User: A tyrosine on a target helix offers its aromatic ring to the binder at this site. The target is a DNA-binding protein from Oceanospirillaceae, or possibly one domain of it, and the design is a 73-residue minibinder.

Target: MSTPLDRFLLLLEVEGVKLPWLEERTGIKRKRWATVKAGSVEMRAAETEALAKLWPEYGYWLATGEELPEAGQISPMTKREQKRLKPTPKAG

Starting binder: MSEREERLERAFENVEVLAKVTVDWLKKSGNTDAAKRVKRPFRAVLEEIAEAADGELGEELRRALREMEEDDS

The two are predicted to dock like this:
Amino acid sequence: MSTPLDRFLLLLEVEGVKLPWLEERTGIKRKRWATVKAGSVEMRAAETEALAKLWPEYGYWLATGEELPEAGQISPMTKREQKRLKPTPKAG
Amino acid sequence: MSEREERLERAFENVEVLAKVTVDWLKKSGNTDAAKRVKRPFRAVLEEIAEAADGELGEELRRALREMEEDDS
Repeated sequence: MSTPLDRFLLLLEVEGVKLPWLEERTGIKRKRWATVKAGSVEMRAAETEALAKLWPEYGYWLATGEELPEAGQISPMTKREQKRLKPTPKAG
Repeated sequence: MSEREERLERAFENVEVLAKVTVDWLKKSGNTDAAKRVKRPFRAVLEEIAEAADGELGEELRRALREMEEDDS
């Protein structure tokens, strides 16, 4: 059974994003993201909303730890697997 | 308010925000069937949290959930 923090950490790892990138995209300071990542403070609605806006396909998973594929709700691991199996058109 | 109640209230608020953002994005992206399908599972999670809170907090959270349902068209 995963916690909201466990899911945030997994998302960061699988997506390969760094805290400066999160600050740039969300407007939330990287120091705040760092304290959430470290477990020093709990994730609140502002951070949760920002993640869901960046990755709406993870909204249900962020809330529950479960997927709901019939409604387009997946996990970062499933998205990575889908990209591995799906032919990607090349721009050149 | 106890530490347990604070945790449950925070969880409810976070799930509520996730539900709103997810449904809004699906609608805006043209996935209206998916938006409809995700609402019930999100509501079930919110109901579970409200039930776990019990007492005064539980009644407050159930009221908030009813207000969310009334805002749906």

How do they meet?

Expert: Every structure and binding effect here is inferred by computation, not measured. On the binder's first helix, Arg10 forms a salt bridge with target Glu42, and Asn14 hydrogen-bonds to the target backbone at Met43 and Ala45. Binder Leu18 rests against target Thr48, Leu62 and Ala63, while binder Val15, Val17, Val21 and Trp25 extend the contact. From the second helix, Pro41 and Phe42 meet that target tyrosine, Tyr60, with binder Ala34 and Val45 on either side.

User: The first trial changes binder leucine 18 to phenylalanine, leucine 26 to isoleucine and phenylalanine 42 to glutamine. Is that a downgrade?

Expert: Yes, a large predicted downgrade, with no reliable bound structure. A ring at binder position 18 may crowd target Leu62 and Ala63, while glutamine removes an aromatic partner of target Tyr60. The starting design remains the parent, meaning the best so far, on which each trial builds.

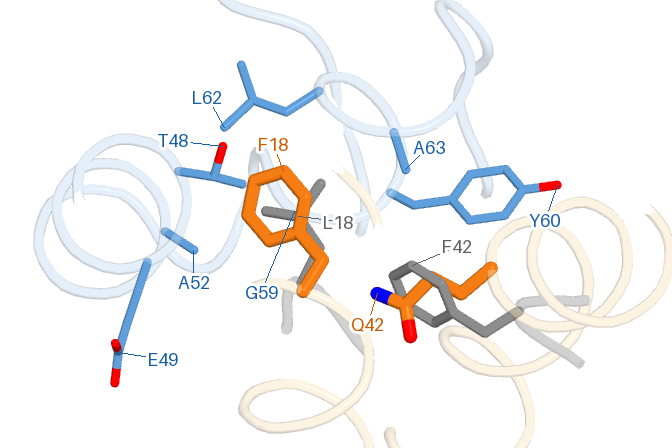
Leucine 18 to phenylalanine and phenylalanine 42 to glutamine are overlaid on the parent's pose, with old side chains gray, new ones orange and target residues, including Thr48, Tyr60 and Leu62, blue. Each close-up shows one of several predicted models, with close polar atoms joined by dashes; the text counts only contacts that most of the models share.

User: Does changing arginine 10 to histidine, threonine 22 to aspartate and phenylalanine 42 to methionine strengthen binding?

Expert: No, predicted binding gets far weaker. The binder's placement is uncertain, but histidine probably cannot sustain the salt bridge to target Glu42, and aspartate may bury a charge near target Pro56 and Tyr60.

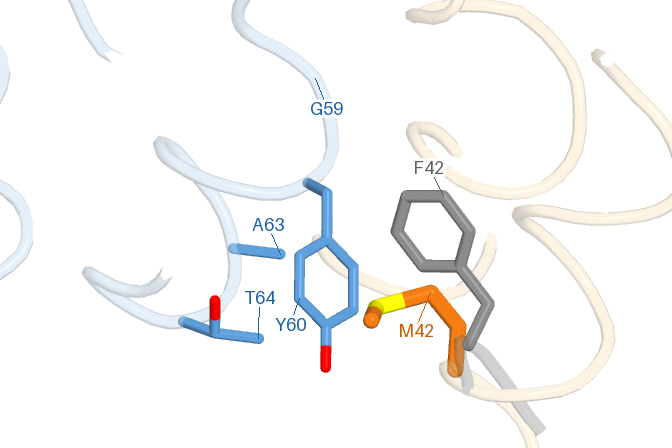
Phenylalanine 42 to methionine, overlaid on the parent's pose beside target Tyr60 and Ala63.

User: With glutamate 6 to arginine and arginine 37 to leucine, is binding tighter or looser?

Expert: Tighter, in the prediction. Binder Arg37 only grazes the target loop at Leu68, Glu70 and Ala71, whereas Leu37 settles against Glu70, plausibly along its side-chain carbons. Binder position 6 makes no lasting contact either way, although its charge reversal could matter at a distance. Both replacements enter the new parent.

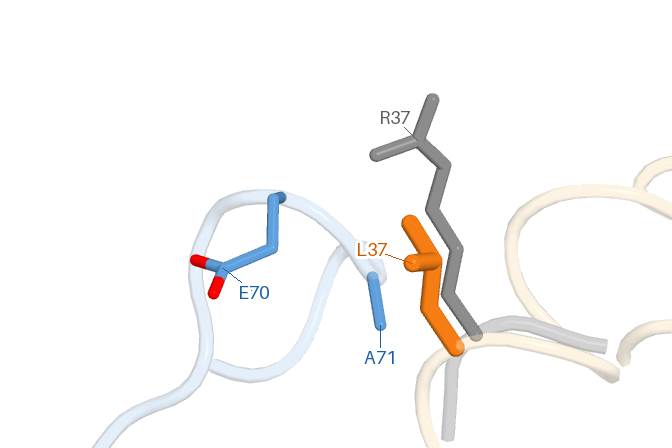
Arginine 37 to leucine, beside target Glu70 and Ala71.

User: What's the likely effect of arginine 7 to methionine with phenylalanine 42 to glutamine?

Expert: A large predicted loss in binding, with no dependable pose. In this parent, Arg7 also forms a salt bridge with target Glu42, which neutral methionine cannot do. Glutamine again puts a polar amide where a ring meets target Tyr60, so either replacement could be costly.

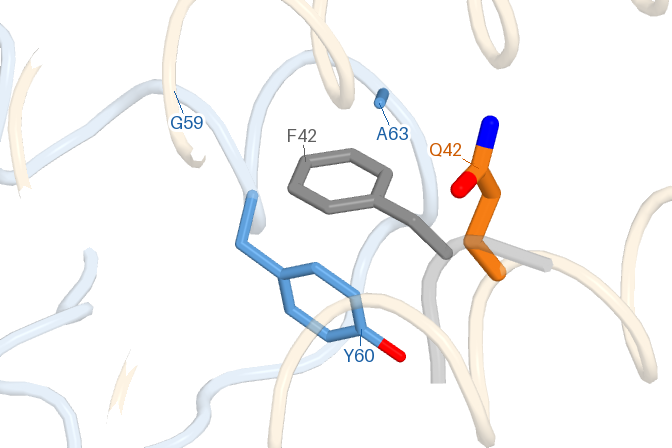
Phenylalanine 42 to glutamine, with target Gly59, Tyr60 and Ala63.

User: Should arginine 10 to glutamate, leucine 37 to phenylalanine and valine 45 to threonine count as a downgrade?

Expert: Yes, a large one is predicted. Binder Glu10 gains a salt bridge to target Arg44 but sits close to the negative target Glu42. Binder Phe37 reaches target Leu68 as well as Glu70, and binder Thr45 contacts target Thr64. Charge repulsion is a plausible cause, though this trial does not isolate it.

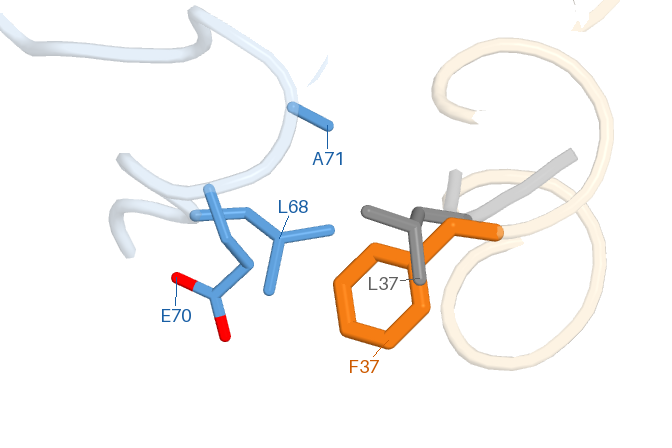
Leucine 37 to phenylalanine, with target Leu68, Glu70 and Ala71.

User: Do arginine 10 to leucine, tryptophan 25 to isoleucine and phenylalanine 42 to isoleucine strengthen binding?

Expert: No, modelled binding weakens. Binder Leu10 touches target Glu42 without pairing charges, and the isoleucines keep contact with target Pro56 and Tyr60 while adding Lys53 and Ala63. Among other shifts, binder Asn14 trades its hydrogen bond to the target's Ala45 backbone for one to Thr48. The new contacts apparently do not make up for what is lost.

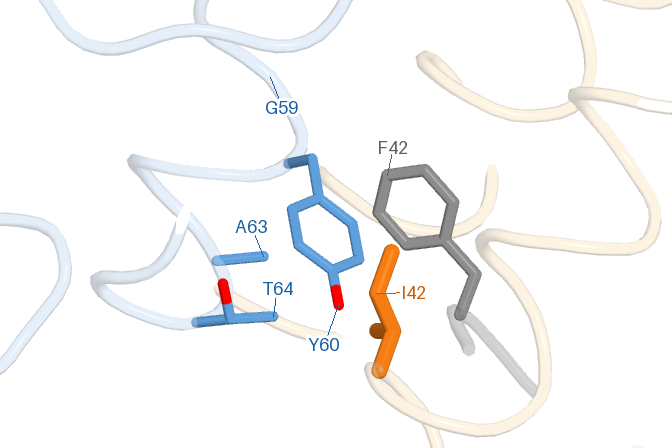
Phenylalanine 42 to isoleucine, near target Tyr60, Ala63 and Thr64.

User: Is the variant with asparagine 14 to glutamate and tryptophan 25 to methionine tighter or looser?

Expert: It is predicted to be far looser, and no clear binding arrangement emerges. Binder Asn14 can donate hydrogen bonds to the target backbone, which a charged glutamate side chain cannot. Methionine also offers target Pro56 less surface than tryptophan's flat rings. Both may contribute.

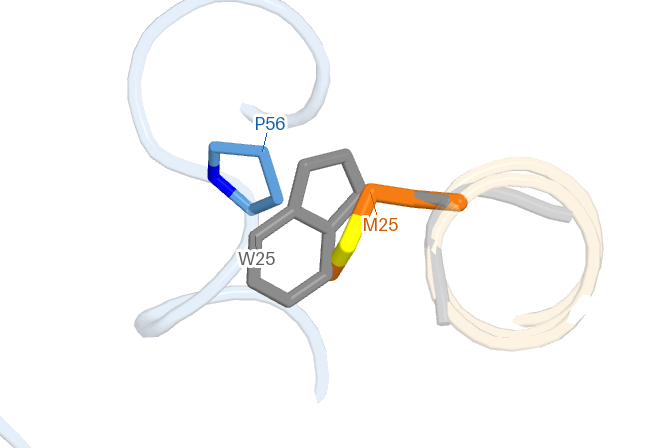
Tryptophan 25 to methionine, overlaid on the parent's pose at target Pro56.

User: What should I expect from arginine 7 to lysine, leucine 37 to lysine and valine 38 to isoleucine?

Expert: A large computed loss. Binder Lys7 still touches target Glu42 but loses the salt bridge despite keeping its charge, and binder Lys37 gives up the contact with target Glu70. Binder Ile38 adds target Tyr60 and Gln73 to its neighbours, but its own effect cannot be separated.

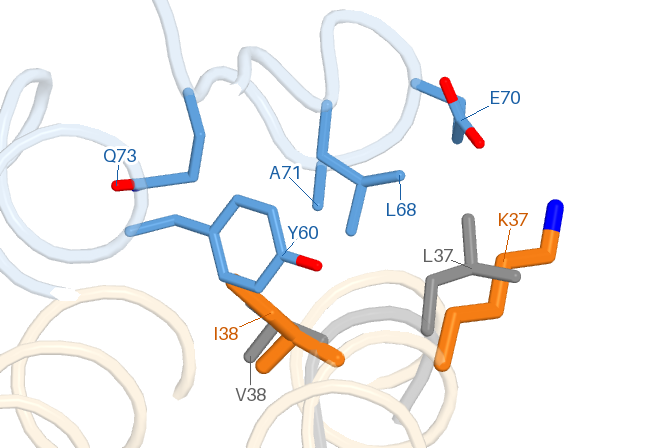
Valine 38 to isoleucine and leucine 37 to lysine, near target Tyr60, Glu70 and Gln73.

User: Is phenylalanine 42 to tryptophan with valine 45 to leucine a step down from the parent?

Expert: Yes, a big step down in predicted binding. Binder Trp42 spreads across target Gly59, Tyr60 and Ala63, and binder Leu45 leans on target Thr64, while binder Val15 loses target Ala63. The added bulk may displace the first helix, but the contacts hardly explain so large a drop.

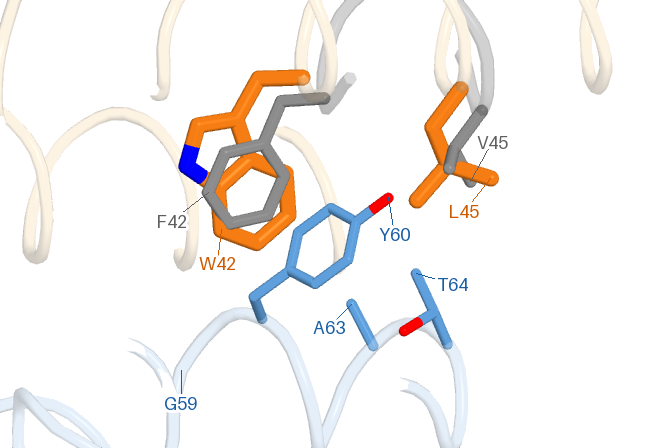
Phenylalanine 42 to tryptophan and valine 45 to leucine, with target Tyr60, Ala63 and Thr64.

User: Does arginine 7 to lysine with threonine 22 to phenylalanine improve binding?

Expert: No, binding is expected to be much weaker, and the pose is unresolved. Binder Thr22 lightly touches target Pro56, Gly59, Tyr60 and Gln73, in a space that may be too small for a ring. Lysine may also forfeit the salt bridge to target Glu42 again.

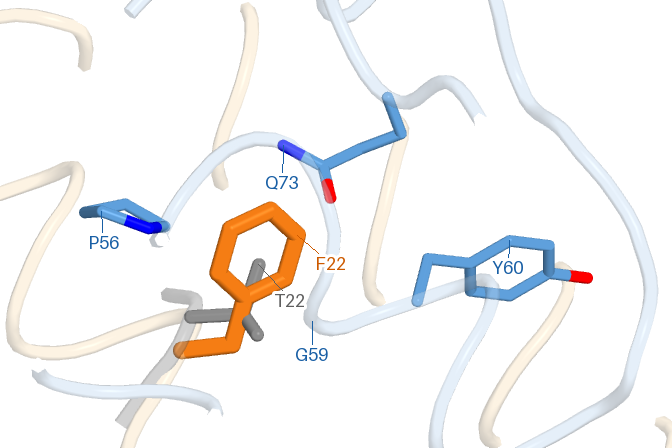
Threonine 22 to phenylalanine, among target Pro56, Gly59, Tyr60 and Gln73.

User: Do leucine 18 to methionine and valine 21 to tyrosine make a tighter or looser binder?

Expert: A much looser one is predicted, without a trustworthy complex. Flexible methionine may fit target Thr48, Leu62 and Ala63 less snugly than branched leucine, and tyrosine may be too large where binder Val21 meets target Ala52 and Lys53.

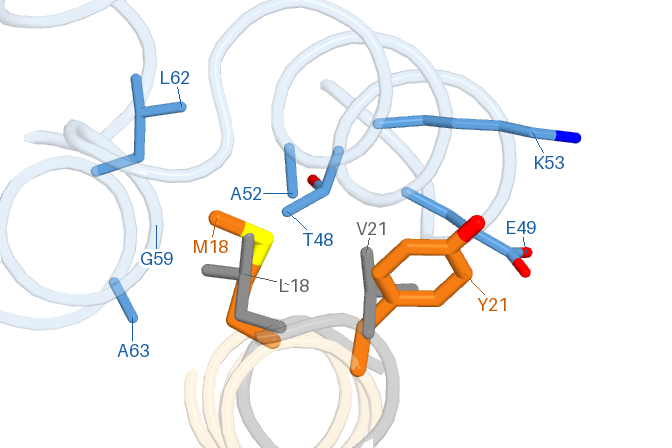
Leucine 18 to methionine and valine 21 to tyrosine, with target Thr48, Ala52, Lys53 and Leu62.

User: What is likely with valine 38 to asparagine, glutamate 51 to glycine and serine 73 to alanine?

Expert: A large loss in modelled binding, with no settled placement. Asparagine brings a polar group to nonpolar target Leu68 and Ala71. Binder Glu51 and Ser73 have no regular target partners, though glycine could destabilize the second helix.

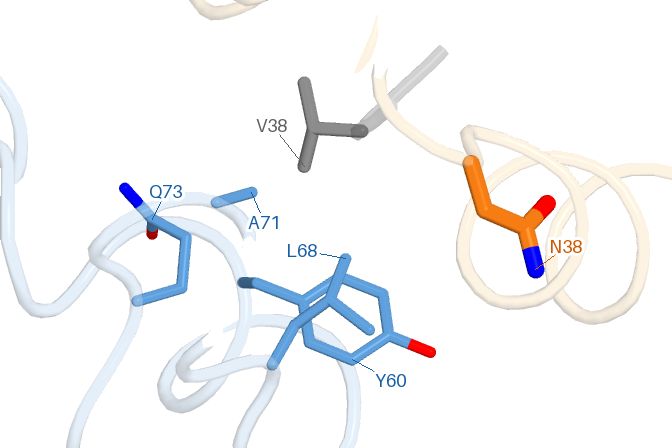
Valine 38 to asparagine, overlaid on the parent's pose near target Tyr60, Leu68 and Ala71.

User: Are leucine 37 to alanine, phenylalanine 42 to histidine and valine 45 to arginine together a downgrade?

Expert: Yes, a severe predicted downgrade. With no reliable pose, the reasons are inferred: alanine may fall short of target Glu70, histidine is a more polar partner for target Tyr60, and arginine brings bulk and charge beside target Thr64.

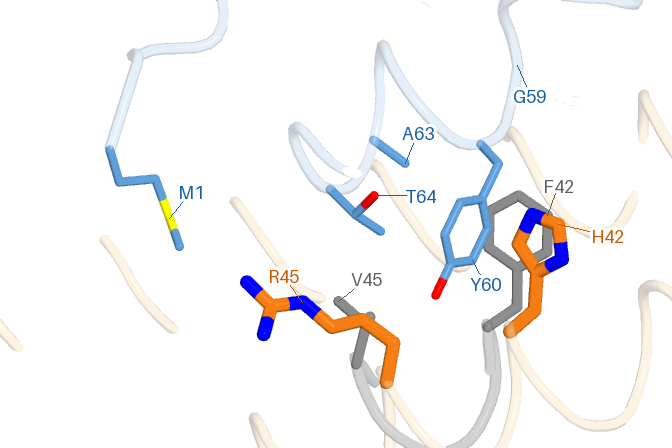
Phenylalanine 42 to histidine and valine 45 to arginine, near target Tyr60, Ala63 and Thr64.

User: Is binding strengthened by leucine 18 to tyrosine, threonine 22 to histidine and phenylalanine 42 to tyrosine?

Expert: No, computed binding is far weaker and the docking is uncertain. All three replacements add size and polar atoms around the target stretch from Gly59 to Ala63. They may crowd it or bury groups that lack hydrogen-bond partners.

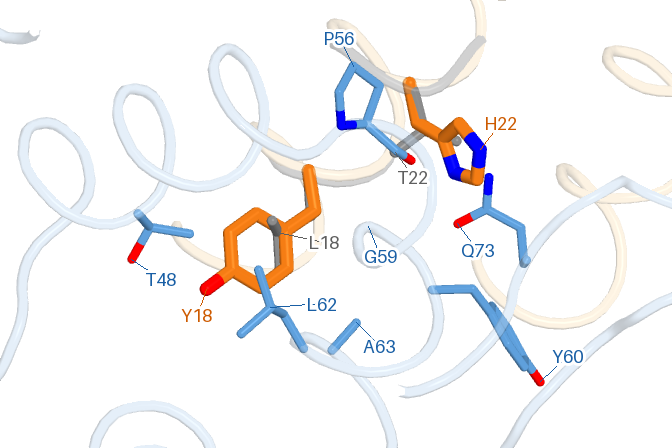
Leucine 18 to tyrosine and threonine 22 to histidine, overlaid on the parent's pose near target Pro56, Tyr60 and Leu62.

User: Is it tighter or looser with leucine 18 to alanine, alanine 34 to aspartate and phenylalanine 42 to tryptophan?

Expert: Far looser by prediction, with no well-defined complex. Binder Ala18 probably leaves a hollow beside target Leu62, aspartate puts a charge against target Ala71, and tryptophan may crowd target Tyr60.

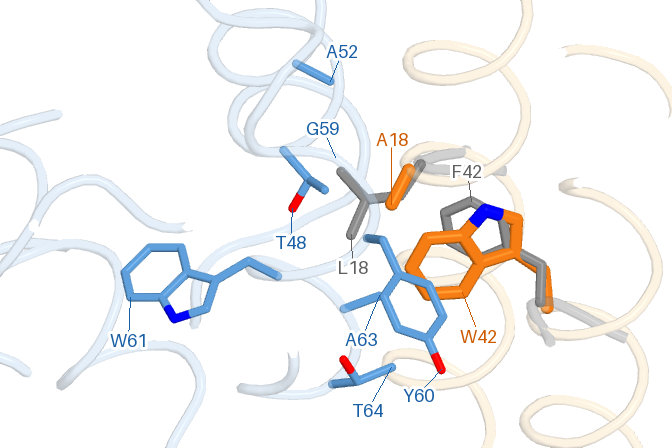
Leucine 18 to alanine and phenylalanine 42 to tryptophan, overlaid on the parent's pose near target Thr48, Tyr60 and Ala63.

User: What's the likely effect of arginine 10 to glutamate, leucine 26 to valine and leucine 37 to proline?

Expert: A large predicted loss, and the binder cannot be placed reliably. Binder Glu10 may repel target Glu42, while proline, lacking a backbone amide hydrogen, may distort the helix facing target Glu70. Binder Leu26 only brushes target Ala71, so it has little direct contact to lose.

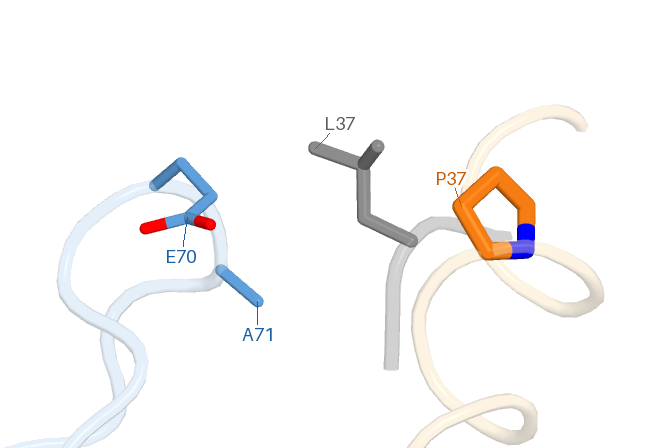
Leucine 37 to proline, overlaid on the parent's pose beside target Glu70 and Ala71.

User: Should threonine 22 to serine, lysine 36 to arginine and valine 38 to leucine be considered a downgrade?

Expert: No, a predicted upgrade. Where binder Thr22 makes only glancing contact, Ser22 hydrogen-bonds to the backbone of target Pro56, perhaps because losing the methyl frees its hydroxyl to turn. Binder Leu38 gives up target Leu68, keeps Ala71 and reaches Tyr60 and Gln73. Binder Asn14 also gains a hydrogen bond to target Thr48, and binder Leu18 meets target Gly59, suggesting a closer fit. Binder position 36 has no persistent contact before or after. No single replacement can take the credit, and all three join the parent.

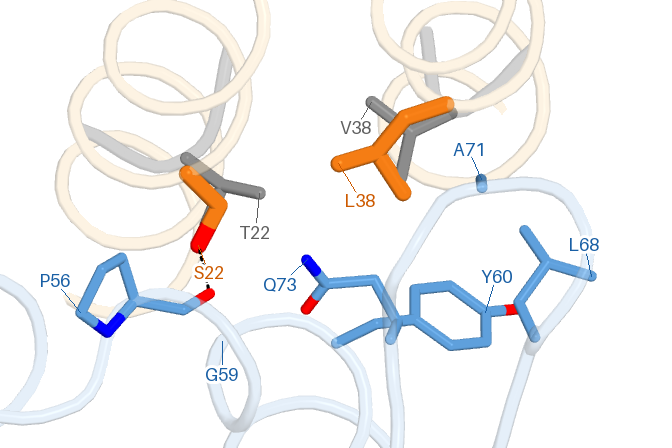
Valine 38 to leucine and threonine 22 to serine, with target Pro56, Tyr60, Ala71 and Gln73.

User: Does valine 17 to alanine with glycine 58 to alanine strengthen binding?

Expert: No, predicted binding gets weaker. Binder Val17 covers target Thr48 and Glu49, while the shorter alanine reaches only Glu49. Binder position 58, on the third helix, has no stable target contact, so the lost packing is the more plausible cause.

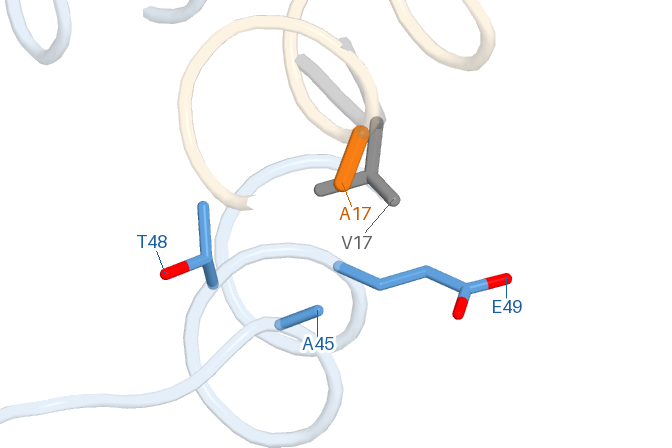
Valine 17 to alanine, beside target Ala45, Thr48 and Glu49.

User: Is alanine 34 to glycine with glycine 58 to alanine tighter or looser than the parent?

Expert: Neither; predicted affinity is about the same, and the parent stays. Binder Gly34 only skims target Glu70 and Ala71, but binder Leu26 now meets target Ala71 and binder Phe42 reaches target Ala63, possibly compensating. Binder Ala58 seems tolerated here, which points further toward position 17 in the previous trial.

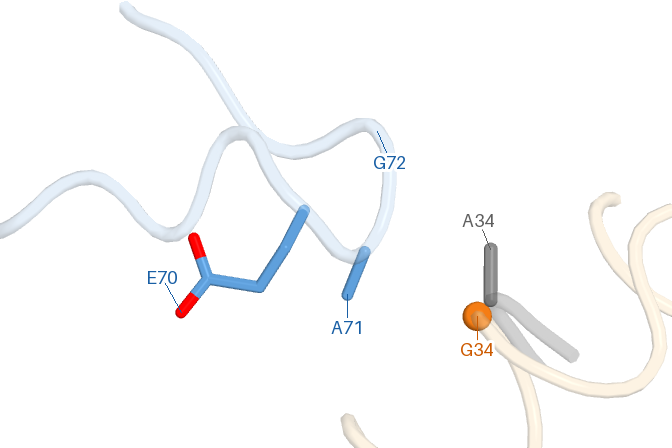
Alanine 34 to glycine, beside target Glu70, Ala71 and Gly72.

User: Which design comes out best overall?

Expert: The one carrying glutamate 6 to arginine, threonine 22 to serine, lysine 36 to arginine, arginine 37 to leucine and valine 38 to leucine. It is predicted to bind far better than the start, with a confidently modelled interface.

Its sequence: MSERERRLERAFENVEVLAKVSVDWLKKSGNTDAARLLKRPFRAVLEEIAEAADGELGEELRRALREMEEDDS

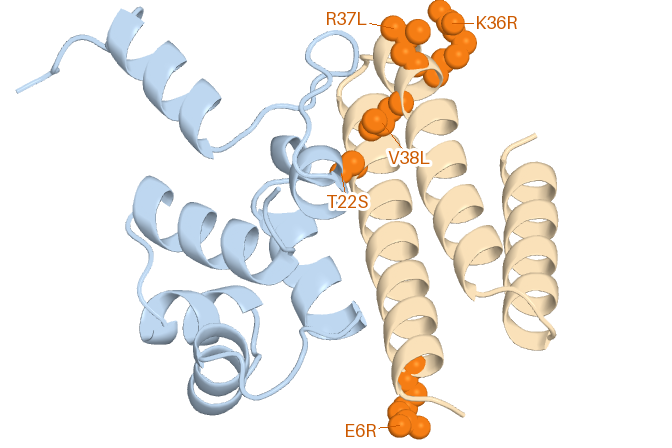
The whole final complex, with the target pale blue, the binder pale orange and side chains that differ from the start as orange spheres.

User: What does this target want from a binder?

Expert: On the binder's first helix, the predictions favor arginines at 7 and 10 beside target Glu42, and Asn14 for hydrogen bonds to the target backbone and Thr48. They favor branched nonpolar side chains at binder 17, 18 and 21, with a small hydroxyl at 22 and a broad ring at 25 facing target Pro56. On the second helix, they favor Phe42, alongside Pro41, against target Tyr60, and leucines at 37 and 38 along the target loop from Glu70 to Gln73.

Because every trial combines replacements, these preferences are inferences. The predictions argue against negative charge at binder 10 or 14, extra bulk at 18, 21, 22 or 42, trimming 17 or 18 to alanine, polar side chains at 38 or 42, and proline at 37. They favor a close fit over simply adding contact.